Antibody recognition of a DUF982 domain-containing protein

The target, a DUF982 domain-containing protein from Alphaproteobacteria, or possibly one domain of it: MIEVNWGETITLYAPKYKKIEHFRTIEKAQYWLRCKWPEMTAQRSEALLKTQLAMDCLIPVGEAKNAFITAAHAAGYSTRTAT

The starting antibody Fv: VH: EVQLQQSGAELVRPGASVKLSCTASGFTTLISLSHWVKQRPEQGLEWIGRIFLKNGKTRYAPKFQDKATITADTSSNTAYLQLSSLTSEDTAVYYCTRLGLQNGVQVNYWGQGTTLTVSS VL: DIQMTQTTSSLSASLGDRVTISCRASQDIKGNVNWYQQKPDGTVKLLIYYNDFLHSGVPSRFSGSGSGTDYSLTISNLEQEDIATYFCQQHLKNPHTFGGGTKVEIK

Co-folded model of the target and the binder:
Amino acid sequence: MIEVNWGETITLYAPKYKKIEHFRTIEKAQYWLRCKWPEMTAQRSEALLKTQLAMDCLIPVGEAKNAFITAAHAAGYSTRTAT
Amino acid sequence: EVQLQQSGAELVRPGASVKLSCTASGFTTLISLSHWVKQRPEQGLEWIGRIFLKNGKTRYAPKFQDKATITADTSSNTAYLQLSSLTSEDTAVYYCTRLGLQNGVQVNYWGQGTTLTVSS
Amino acid sequence: DIQMTQTTSSLSASLGDRVTISCRASQDIKGNVNWYQQKPDGTVKLLIYYNDFLHSGVPSRFSGSGSGTDYSLTISNLEQEDIATYFCQQHLKNPHTFGGGTKVEIK
Repeated sequence: MIEVNWGETITLYAPKYKKIEHFRTIEKAQYWLRCKWPEMTAQRSEALLKTQLAMDCLIPVGEAKNAFITAAHAAGYSTRTAT
Repeated sequence: EVQLQQSGAELVRPGASVKLSCTASGFTTLISLSHWVKQRPEQGLEWIGRIFLKNGKTRYAPKFQDKATITADTSSNTAYLQLSSLTSEDTAVYYCTRLGLQNGVQVNYWGQGTTLTVSS
Repeated sequence: DIQMTQTTSSLSASLGDRVTISCRASQDIKGNVNWYQQKPDGTVKLLIYYNDFLHSGVPSRFSGSGSGTDYSLTISNLEQEDIATYFCQQHLKNPHTFGGGTKVEIK
């Protein structure tokens, strides 16, 4: 199965976790939302749904990306994007 | 709260078509999916397909691609399952579901089921 | 198609027991598994989605676990209202196939 690429890399950073993580695919983002997310928030739930919808080709990849970034900000991450 | 109300039982003859309905209340977002599932006692549960309410895009299990047509009327918050060229194999209980967000939480609710009997 | 196999079609347990229901996929489904409860009256509810996320309103005695091809649903403390048939479903690939179900009964 080919993973769905955002077209750019999203980098999450949070000083309190002392961790930098890079997200190039929707599948990695969804795995982190399911398994490695620090808080149960509404933004996390929205990102989970929208990443699934984008993987099913029902919404644009950009909507899933924006939902993931919003969930990351709500969880206390800073984000950076690189083309 | 959220309720999915399905249309009543149907008794139909082979060769006919039938259109089953499923109306949601308490759940109005168009960023949602409606799925249909067939249940026969010996066959268990079979996923038929789904429709994305925002844009009407459907997907069907290959087995049902020439049997089922899923539509929706967003103004009445209703999804439909049409079954064509009915045979005894179509005798089953049919469930609808609705998946989406409610109060920021992902939910998936089921209707009560509609019994379809195809009999000569 | 991805086959979902629940080899136990029926099990009996006592109230208060820990009950585990197994489901095996014919290929790696990467945690894309839901668990459903069907009561004797036909009422169906989602219990668990994405392997281990508890659906809204579902008691915490229900939990899901597993990875790869092997998944399970656990009821930590069986109650009278848990008498039902339990189905797994994969949602990784079309068609979204169900397991054959496991009926839970009280001894």

The site was largely helical, with target Leu48, Leu49 and Leu53 and the loop residues Leu58 and Ile59 offering a nonpolar surface among charged side chains. At the start, heavy-chain Leu33, Arg50, Phe52 and Lys57 together covered target Leu53, Leu58 and Ile59, while heavy-chain Leu99 and Leu101 met target Leu49. Light-chain Tyr50 and Phe53 lay against target Arg34. Residues are numbered sequentially along each chain.

All structures and outcomes came from computational modelling and scoring of the interface, with nothing measured by experiment. Each step was compared with the baseline, the best design up to that point, and its edits were kept only where stated.

1. The first step put leucine in place of heavy-chain Ile31, which grazed target Leu53, and valine in place of light-chain Asn32, which had no stable contact. Predicted binding was improved, and both edits entered the baseline. Heavy-chain Leu31 rested firmly against target Leu53, and light-chain Val32 just reached target Arg34. Leucine branches farther from the backbone than isoleucine and may have fitted the nonpolar patch better, although the two edits were not tested apart.

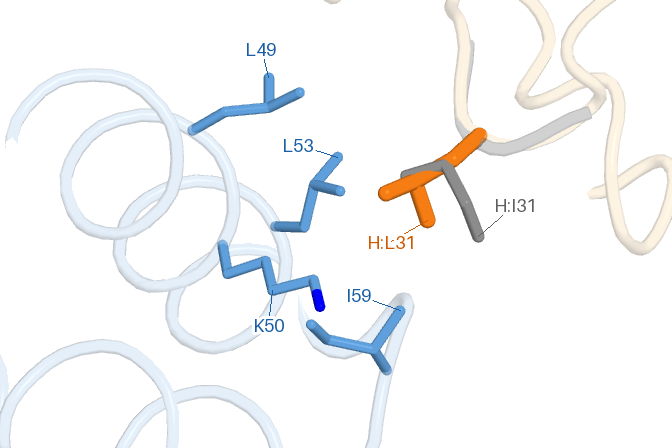
Leucine (orange) in place of heavy-chain Ile31 (gray), with target Leu49, Lys50, Leu53 and Ile59 in blue. Dashes in these pictures mark polar contacts in a single prediction; only those that persist from model to model count as bonds in the text.

2. Proline was tried in place of heavy-chain Gln106, a CDR-H3 residue in faint contact with target Ser45 and Leu49. The design scored far below the baseline. No reliable bound arrangement emerged. Proline restricts the backbone and lacks an amide hydrogen, so it may have distorted the loop.

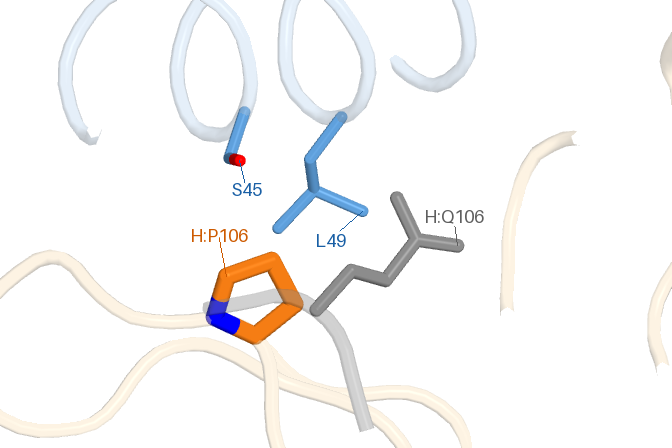
Proline in place of heavy-chain Gln106, with target Ser45 and Leu49.

3. Leucine in place of the same heavy-chain Gln106 was paired with asparagine in place of light-chain Phe53, whose ring lay against target Arg34, Arg44 and Leu48. Predicted binding was reduced. The antibody sat differently, with heavy-chain Leu106 on target Leu58 and light-chain Asn53 brushing target Pro60. Exchanging a broad ring for a small amide plausibly removed an anchor, but neither edit was isolated.

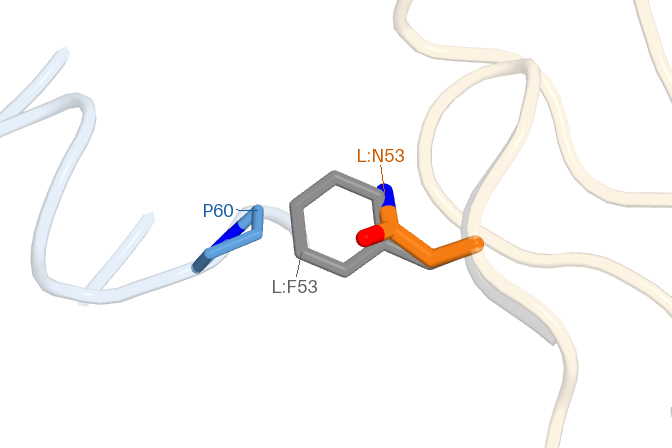
Asparagine in place of light-chain Phe53, with target Pro60 and the earlier binder superimposed on the new pose.

4. In CDR-H2, lysine went in place of heavy-chain Arg50 and serine in place of heavy-chain Phe52. Both old residues contacted target Leu58, and the phenylalanine also covered target Leu53 and Ile59. Predicted binding was greatly reduced, and the complex could not be modelled with confidence. Serine was probably too small and polar to cover three aliphatic side chains, though the lysine may have contributed.

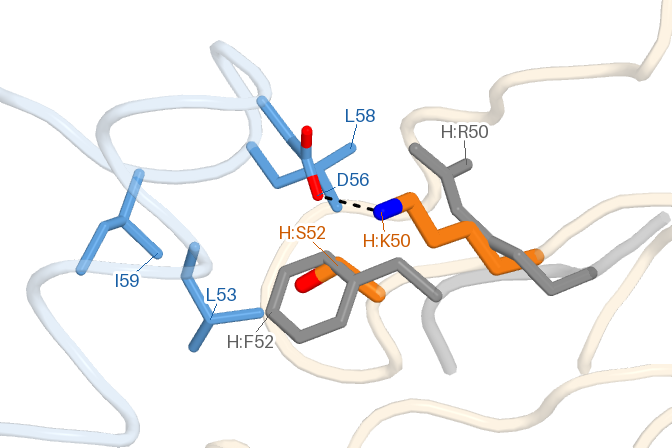
Lysine and serine in place of heavy-chain Arg50 and Phe52, with target Leu53, Asp56, Leu58 and Ile59.

5. Glutamine was introduced in place of light-chain Lys30, a CDR-L1 residue whose backbone hydrogen-bonded to target Arg34. The design scored about level with the baseline. The bond persisted, as expected of one that did not use the side chain.

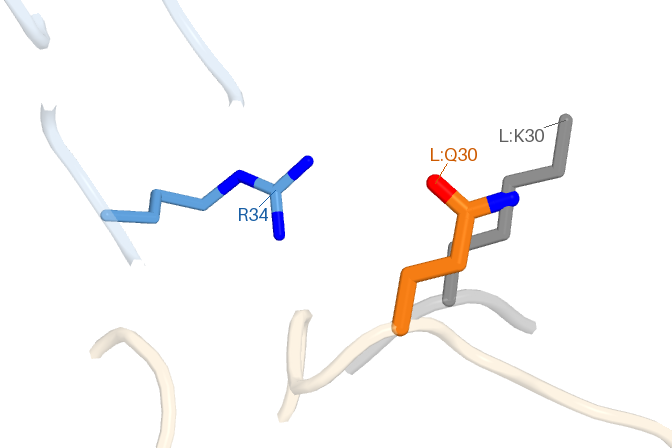
Glutamine in place of light-chain Lys30, with target Arg34.

6. This step combined tyrosine in place of heavy-chain Arg50, histidine in place of heavy-chain Gly104 and tyrosine in place of light-chain Phe53. On the target, the arginine had contacted Leu58, the glycine had skimmed Ala42 and Ser45, and the phenylalanine had covered Arg34, Arg44 and Leu48. Predicted binding was essentially unchanged. Heavy-chain Tyr50 still met target Leu58, and light-chain Tyr53 lay on target Met40 and Arg44. Heavy-chain His104 hydrogen-bonded to target Glu46, as did the heavy-chain Gln106 backbone to target Ser45. Gains and losses may have cancelled.

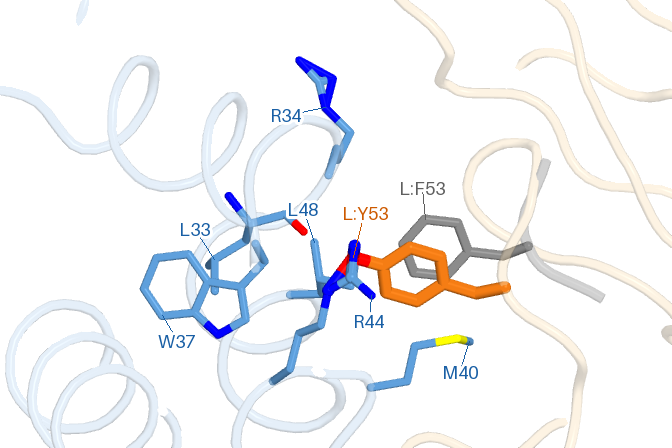
Tyrosine in place of light-chain Phe53, with target Arg34, Met40, Arg44 and Leu48.

7. Glutamate in place of light-chain Lys30 reversed the charge of a residue bonded through its backbone to target Arg34. The result scored much the same as the baseline. The bond remained, a salt bridge to that arginine formed, and contacts with target Ala42 and Ser45 appeared elsewhere. The ion pair perhaps only repaid the cost of stripping water from its charges.

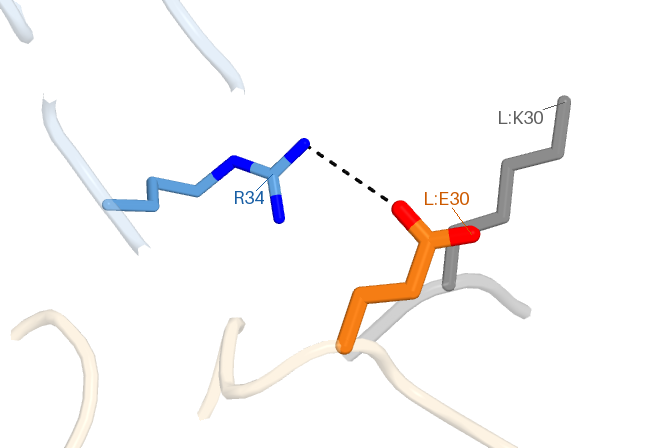
Glutamate in place of light-chain Lys30, with target Arg34.

8. Isoleucine returned in place of heavy-chain Leu31, alongside histidine in place of light-chain Tyr50 and arginine in place of light-chain Lys93. The leucine had rested on target Leu53, and the lysine had no regular partner. The tyrosine had hydrogen-bonded to target Gln30 and Gln52 and covered target Arg34 and Leu48. The design scored far below the baseline. Heavy-chain Ile31 only grazed target Leu53, light-chain His50 retained only target Arg34, and light-chain Arg93 brushed target Met1. Thinner packing by both chains probably outweighed a new backbone bond from heavy-chain Gln106 to target Ser45.

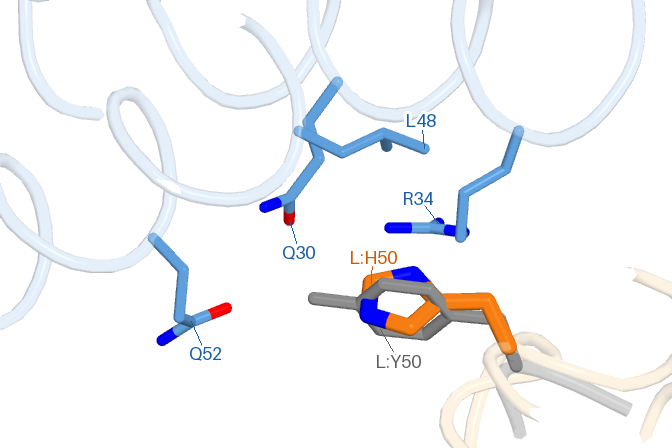
Histidine in place of light-chain Tyr50, with target Gln30, Arg34, Leu48 and Gln52.

9. Three heavy-chain edits came together: arginine in place of Lys57, alanine in place of Val105 and leucine in place of Gln106. The lysine had contacted target Leu58, the valine had no stable contact, and the glutamine had skimmed target Ser45 and Leu49. The design scored above the baseline and replaced it. Heavy-chain Arg57 kept target Leu58 and hydrogen-bonded to the backbone of target Cys57. Heavy-chain Ala105 grazed target Ser45, and heavy-chain Leu106 settled on target Leu49. The added bond and the leucine pairing could both have helped, and the result suggested that this leucine alone had not caused the loss in step 3.

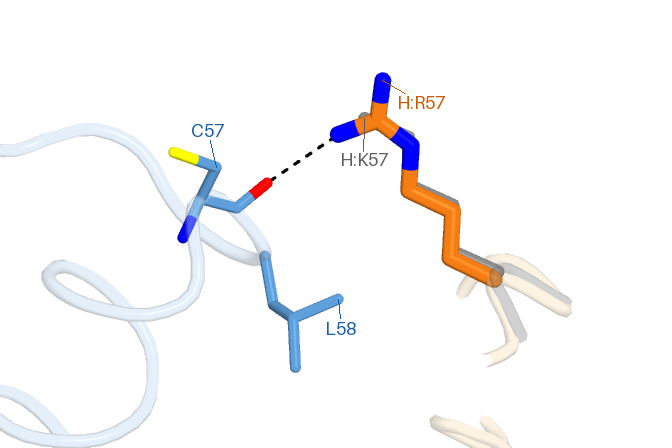
Arginine in place of heavy-chain Lys57, with target Cys57 and Leu58.

10. The heavy chain next received glycine in place of Leu31, asparagine in place of Arg50 and leucine in place of Ala105. On the target, the old leucine had covered Leu49 and Leu53, the arginine had met Leu58, and the alanine had grazed Ser45. Predicted binding was sharply reduced. Heavy-chain Gly31 scarcely reached target Leu49, heavy-chain Asn50 hydrogen-bonded to target Asp56, and heavy-chain Leu105 touched no more than alanine had. Despite some new contacts elsewhere, heavy-chain Arg59 lost its salt bridge to target Asp56 and light-chain Phe53 left target Leu48. Lost nonpolar cover was a likely cause.

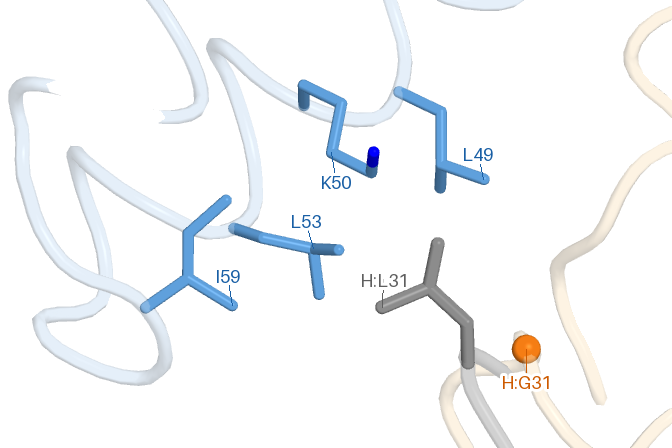
Glycine in place of heavy-chain Leu31, with target Leu49, Lys50, Leu53 and Ile59.

11. Glutamine in place of light-chain Lys30 was tried on the newer baseline, where the lysine backbone still bonded to target Arg34. This time the design scored below the baseline. The bond survived, so the contacts did not explain the difference from step 5.

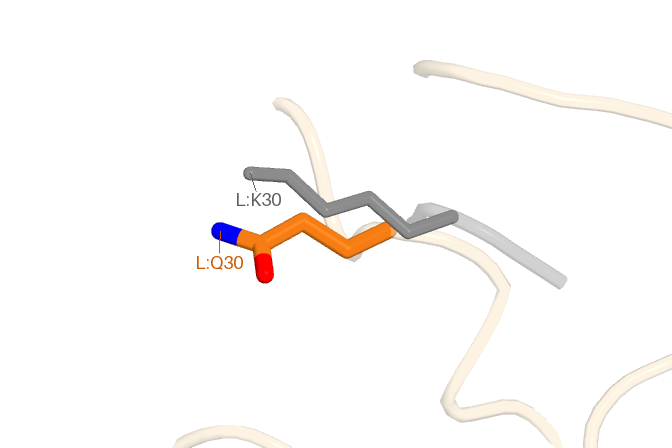
Glutamine in place of light-chain Lys30.

12. In CDR-L2, glutamate went in place of light-chain Tyr50 and aspartate in place of light-chain Phe53. Both rings had covered target Arg34 and Leu48, and the phenylalanine also met target Arg44. Predicted binding was greatly reduced. Light-chain Glu50 and Asp53 formed salt bridges with target Arg34 and Arg44 respectively, while light-chain Lys30 lost its backbone bond. Arginine offers a flat face and an aliphatic stem as well as a charge, and covering these and the nearby leucine apparently mattered more than pairing charges.

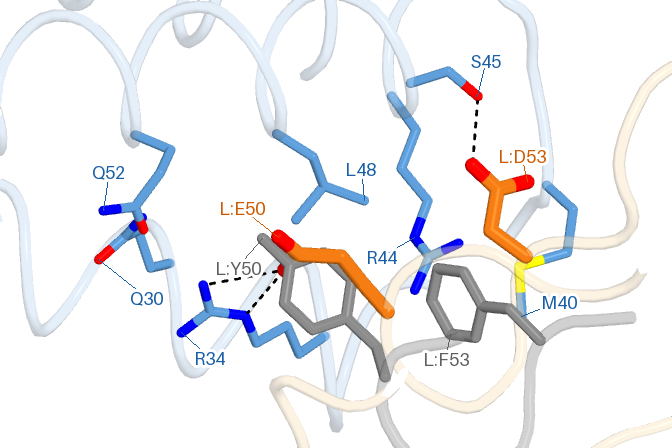
Glutamate and aspartate in place of light-chain Tyr50 and Phe53, with target Arg34, Arg44 and Leu48.

13. Arginine was set in place of heavy-chain Gly104, which lightly touched target Thr41, Ala42 and Ser45. The variant scored below the baseline. It gained a salt bridge to target Glu46, but heavy-chain Leu101 lost target Ser45 and light-chain Phe53 lost target Leu48. Accommodating the long side chain may have loosened the packing elsewhere.

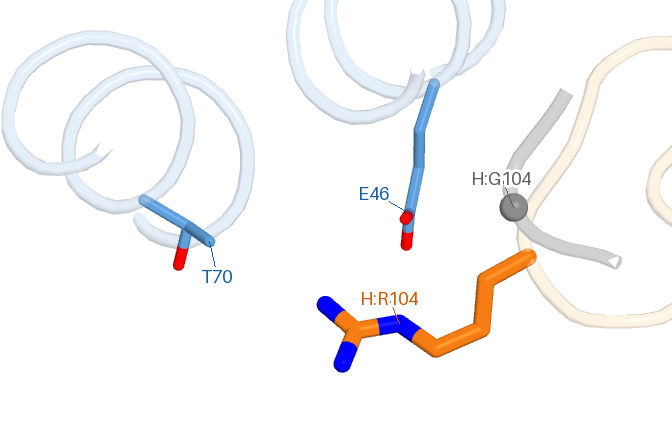
Arginine in place of heavy-chain Gly104, with target Glu46 and Thr70 and the earlier binder superimposed on the new pose.

14. Glycine in place of heavy-chain Arg59 accompanied tryptophan in place of light-chain Tyr50 and tyrosine in place of light-chain Phe53. The arginine had paired with target Asp56, and the rings together had covered target Arg34, Arg44 and Leu48. This design scored far below the baseline. Heavy-chain Gly59 made no lasting contact, while light-chain Trp50 kept target Arg34 and Leu48. Light-chain Tyr53 exchanged target Leu48 for Met40 and hydrogen-bonded to target Arg44 and the Arg34 backbone. The lost ion pair, a more flexible backbone or the larger rings could each have been responsible.

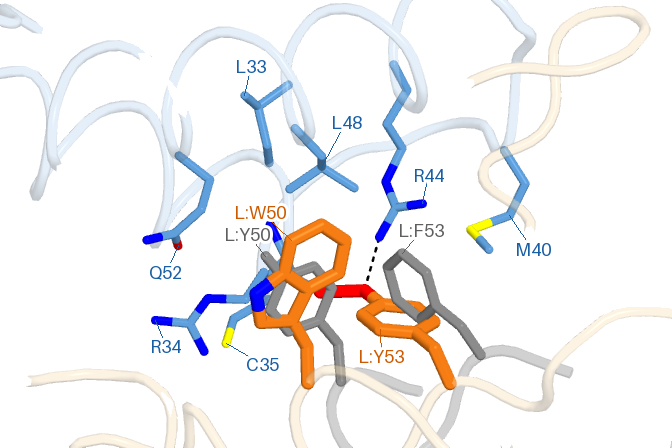
Tryptophan and tyrosine in place of light-chain Tyr50 and Phe53, with target Arg34, Met40, Arg44 and Leu48.

15. Tyrosine was tried in place of light-chain Asn94, a CDR-L3 residue with no consistent target contact. Predicted binding was improved, and the edit joined the baseline. The tyrosine lay against target Asp56 and hydrogen-bonded to it, while heavy-chain Arg59 lost its salt bridge there and heavy-chain Leu31 gained target Lys50. The longer side chain probably spanned a gap that asparagine could not, supplying both packing and a hydrogen-bond donor.

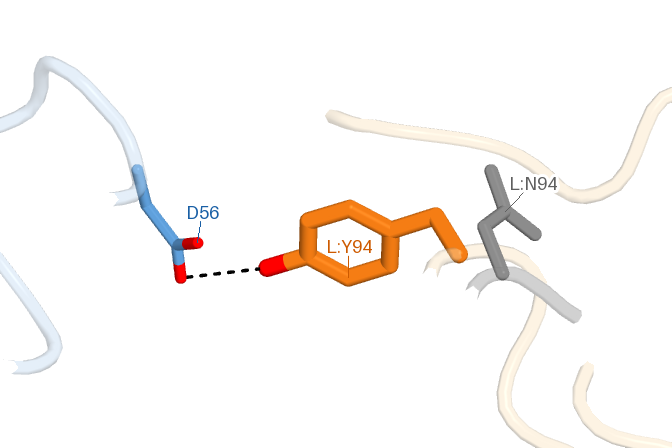
Tyrosine in place of light-chain Asn94, with target Asp56.

16. This step put valine in place of heavy-chain Leu106, tryptophan in place of light-chain Tyr50 and phenylalanine in place of light-chain Tyr94. The first position had contacted target Leu48 and Leu49, the second target Arg34 and Leu48, and the third target Asp56. Predicted binding was much reduced. The antibody shifted, bringing heavy-chain Val106 to target Cys57, Leu58 and Ile59 and light-chain Trp50 to target Lys50, Ile59 and Glu63, and leaving light-chain Phe94 without a steady partner. Altered shapes and the missing hydroxyl may together have undermined the earlier fit.

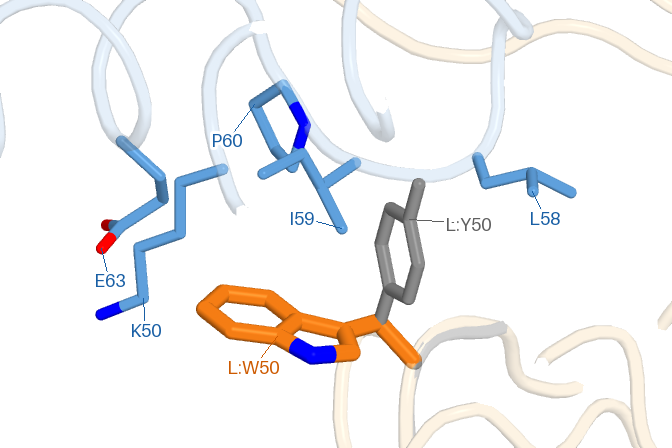
Tryptophan in place of light-chain Tyr50, with target Lys50, Ile59 and Glu63 and the earlier binder superimposed on the new pose.

17. Heavy-chain CDR-H2 received tyrosine in place of Arg50, tryptophan in place of Phe52 and aspartate in place of Asn55. All three had engaged target Leu58, the asparagine by a hydrogen bond to its backbone, and the phenylalanine also covered target Leu53 and Ile59. The design scored below the baseline. Both new rings met target Leu58, and heavy-chain Trp52 and Arg57 bonded to its backbone. However, the tryptophan kept target Leu53 without Ile59, the aspartate made no stable contact, and heavy-chain Leu31 lost its packing. Aspartate cannot donate a side-chain hydrogen bond as asparagine can, and the added bulk may have displaced that leucine.

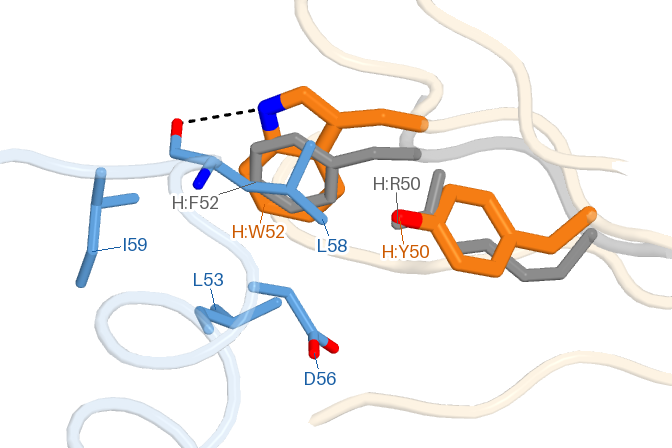
Tyrosine and tryptophan in place of heavy-chain Arg50 and Phe52, with target Leu53, Asp56, Leu58 and Ile59.

The best design was that of step 15, which scored far above the start and had a confidently predicted interface. It carried forward heavy-chain Leu31, Arg57, Ala105 and Leu106 and light-chain Val32 and Tyr94.

Its sequence: VH: EVQLQQSGAELVRPGASVKLSCTASGFTTLLSLSHWVKQRPEQGLEWIGRIFLKNGRTRYAPKFQDKATITADTSSNTAYLQLSSLTSEDTAVYYCTRLGLQNGALVNYWGQGTTLTVSS VL: DIQMTQTTSSLSASLGDRVTISCRASQDIKGVVNWYQQKPDGTVKLLIYYNDFLHSGVPSRFSGSGSGTDYSLTISNLEQEDIATYFCQQHLKYPHTFGGGTKVEIK

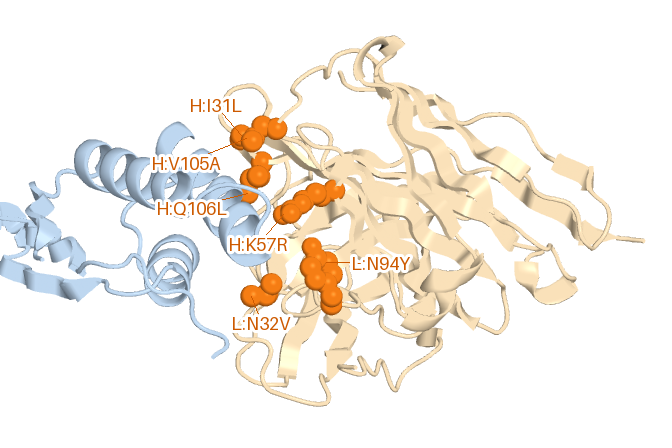
The final complex, with the target pale blue, the antibody pale orange and side chains that differ from the start as orange spheres.

The predictions favored close nonpolar cover of the target's leucines. Heavy-chain leucines at 31, 33, 101 and 106 supplied it over target Leu48, Leu49 and Leu53. Around target Leu58, the favored arrangement had phenylalanine at heavy-chain 52, long side chains at 50 and 57, and a hydrogen-bond donor at 55. In the light chain, the predictions favored Tyr50 and Phe53 over target Arg34 and Leu48, lysine at 30, and tyrosine at 94 against target Asp56, the only gain traced to a single edit.

They disfavored proline at heavy-chain 106, arginine at heavy-chain 104, and combinations that put small or acidic residues at the main packing positions. Both designs with tryptophan at light-chain 50 also scored poorly, although each carried other edits. New salt bridges brought no predicted gain, and wherever they came at the expense of packing, predicted binding was reduced.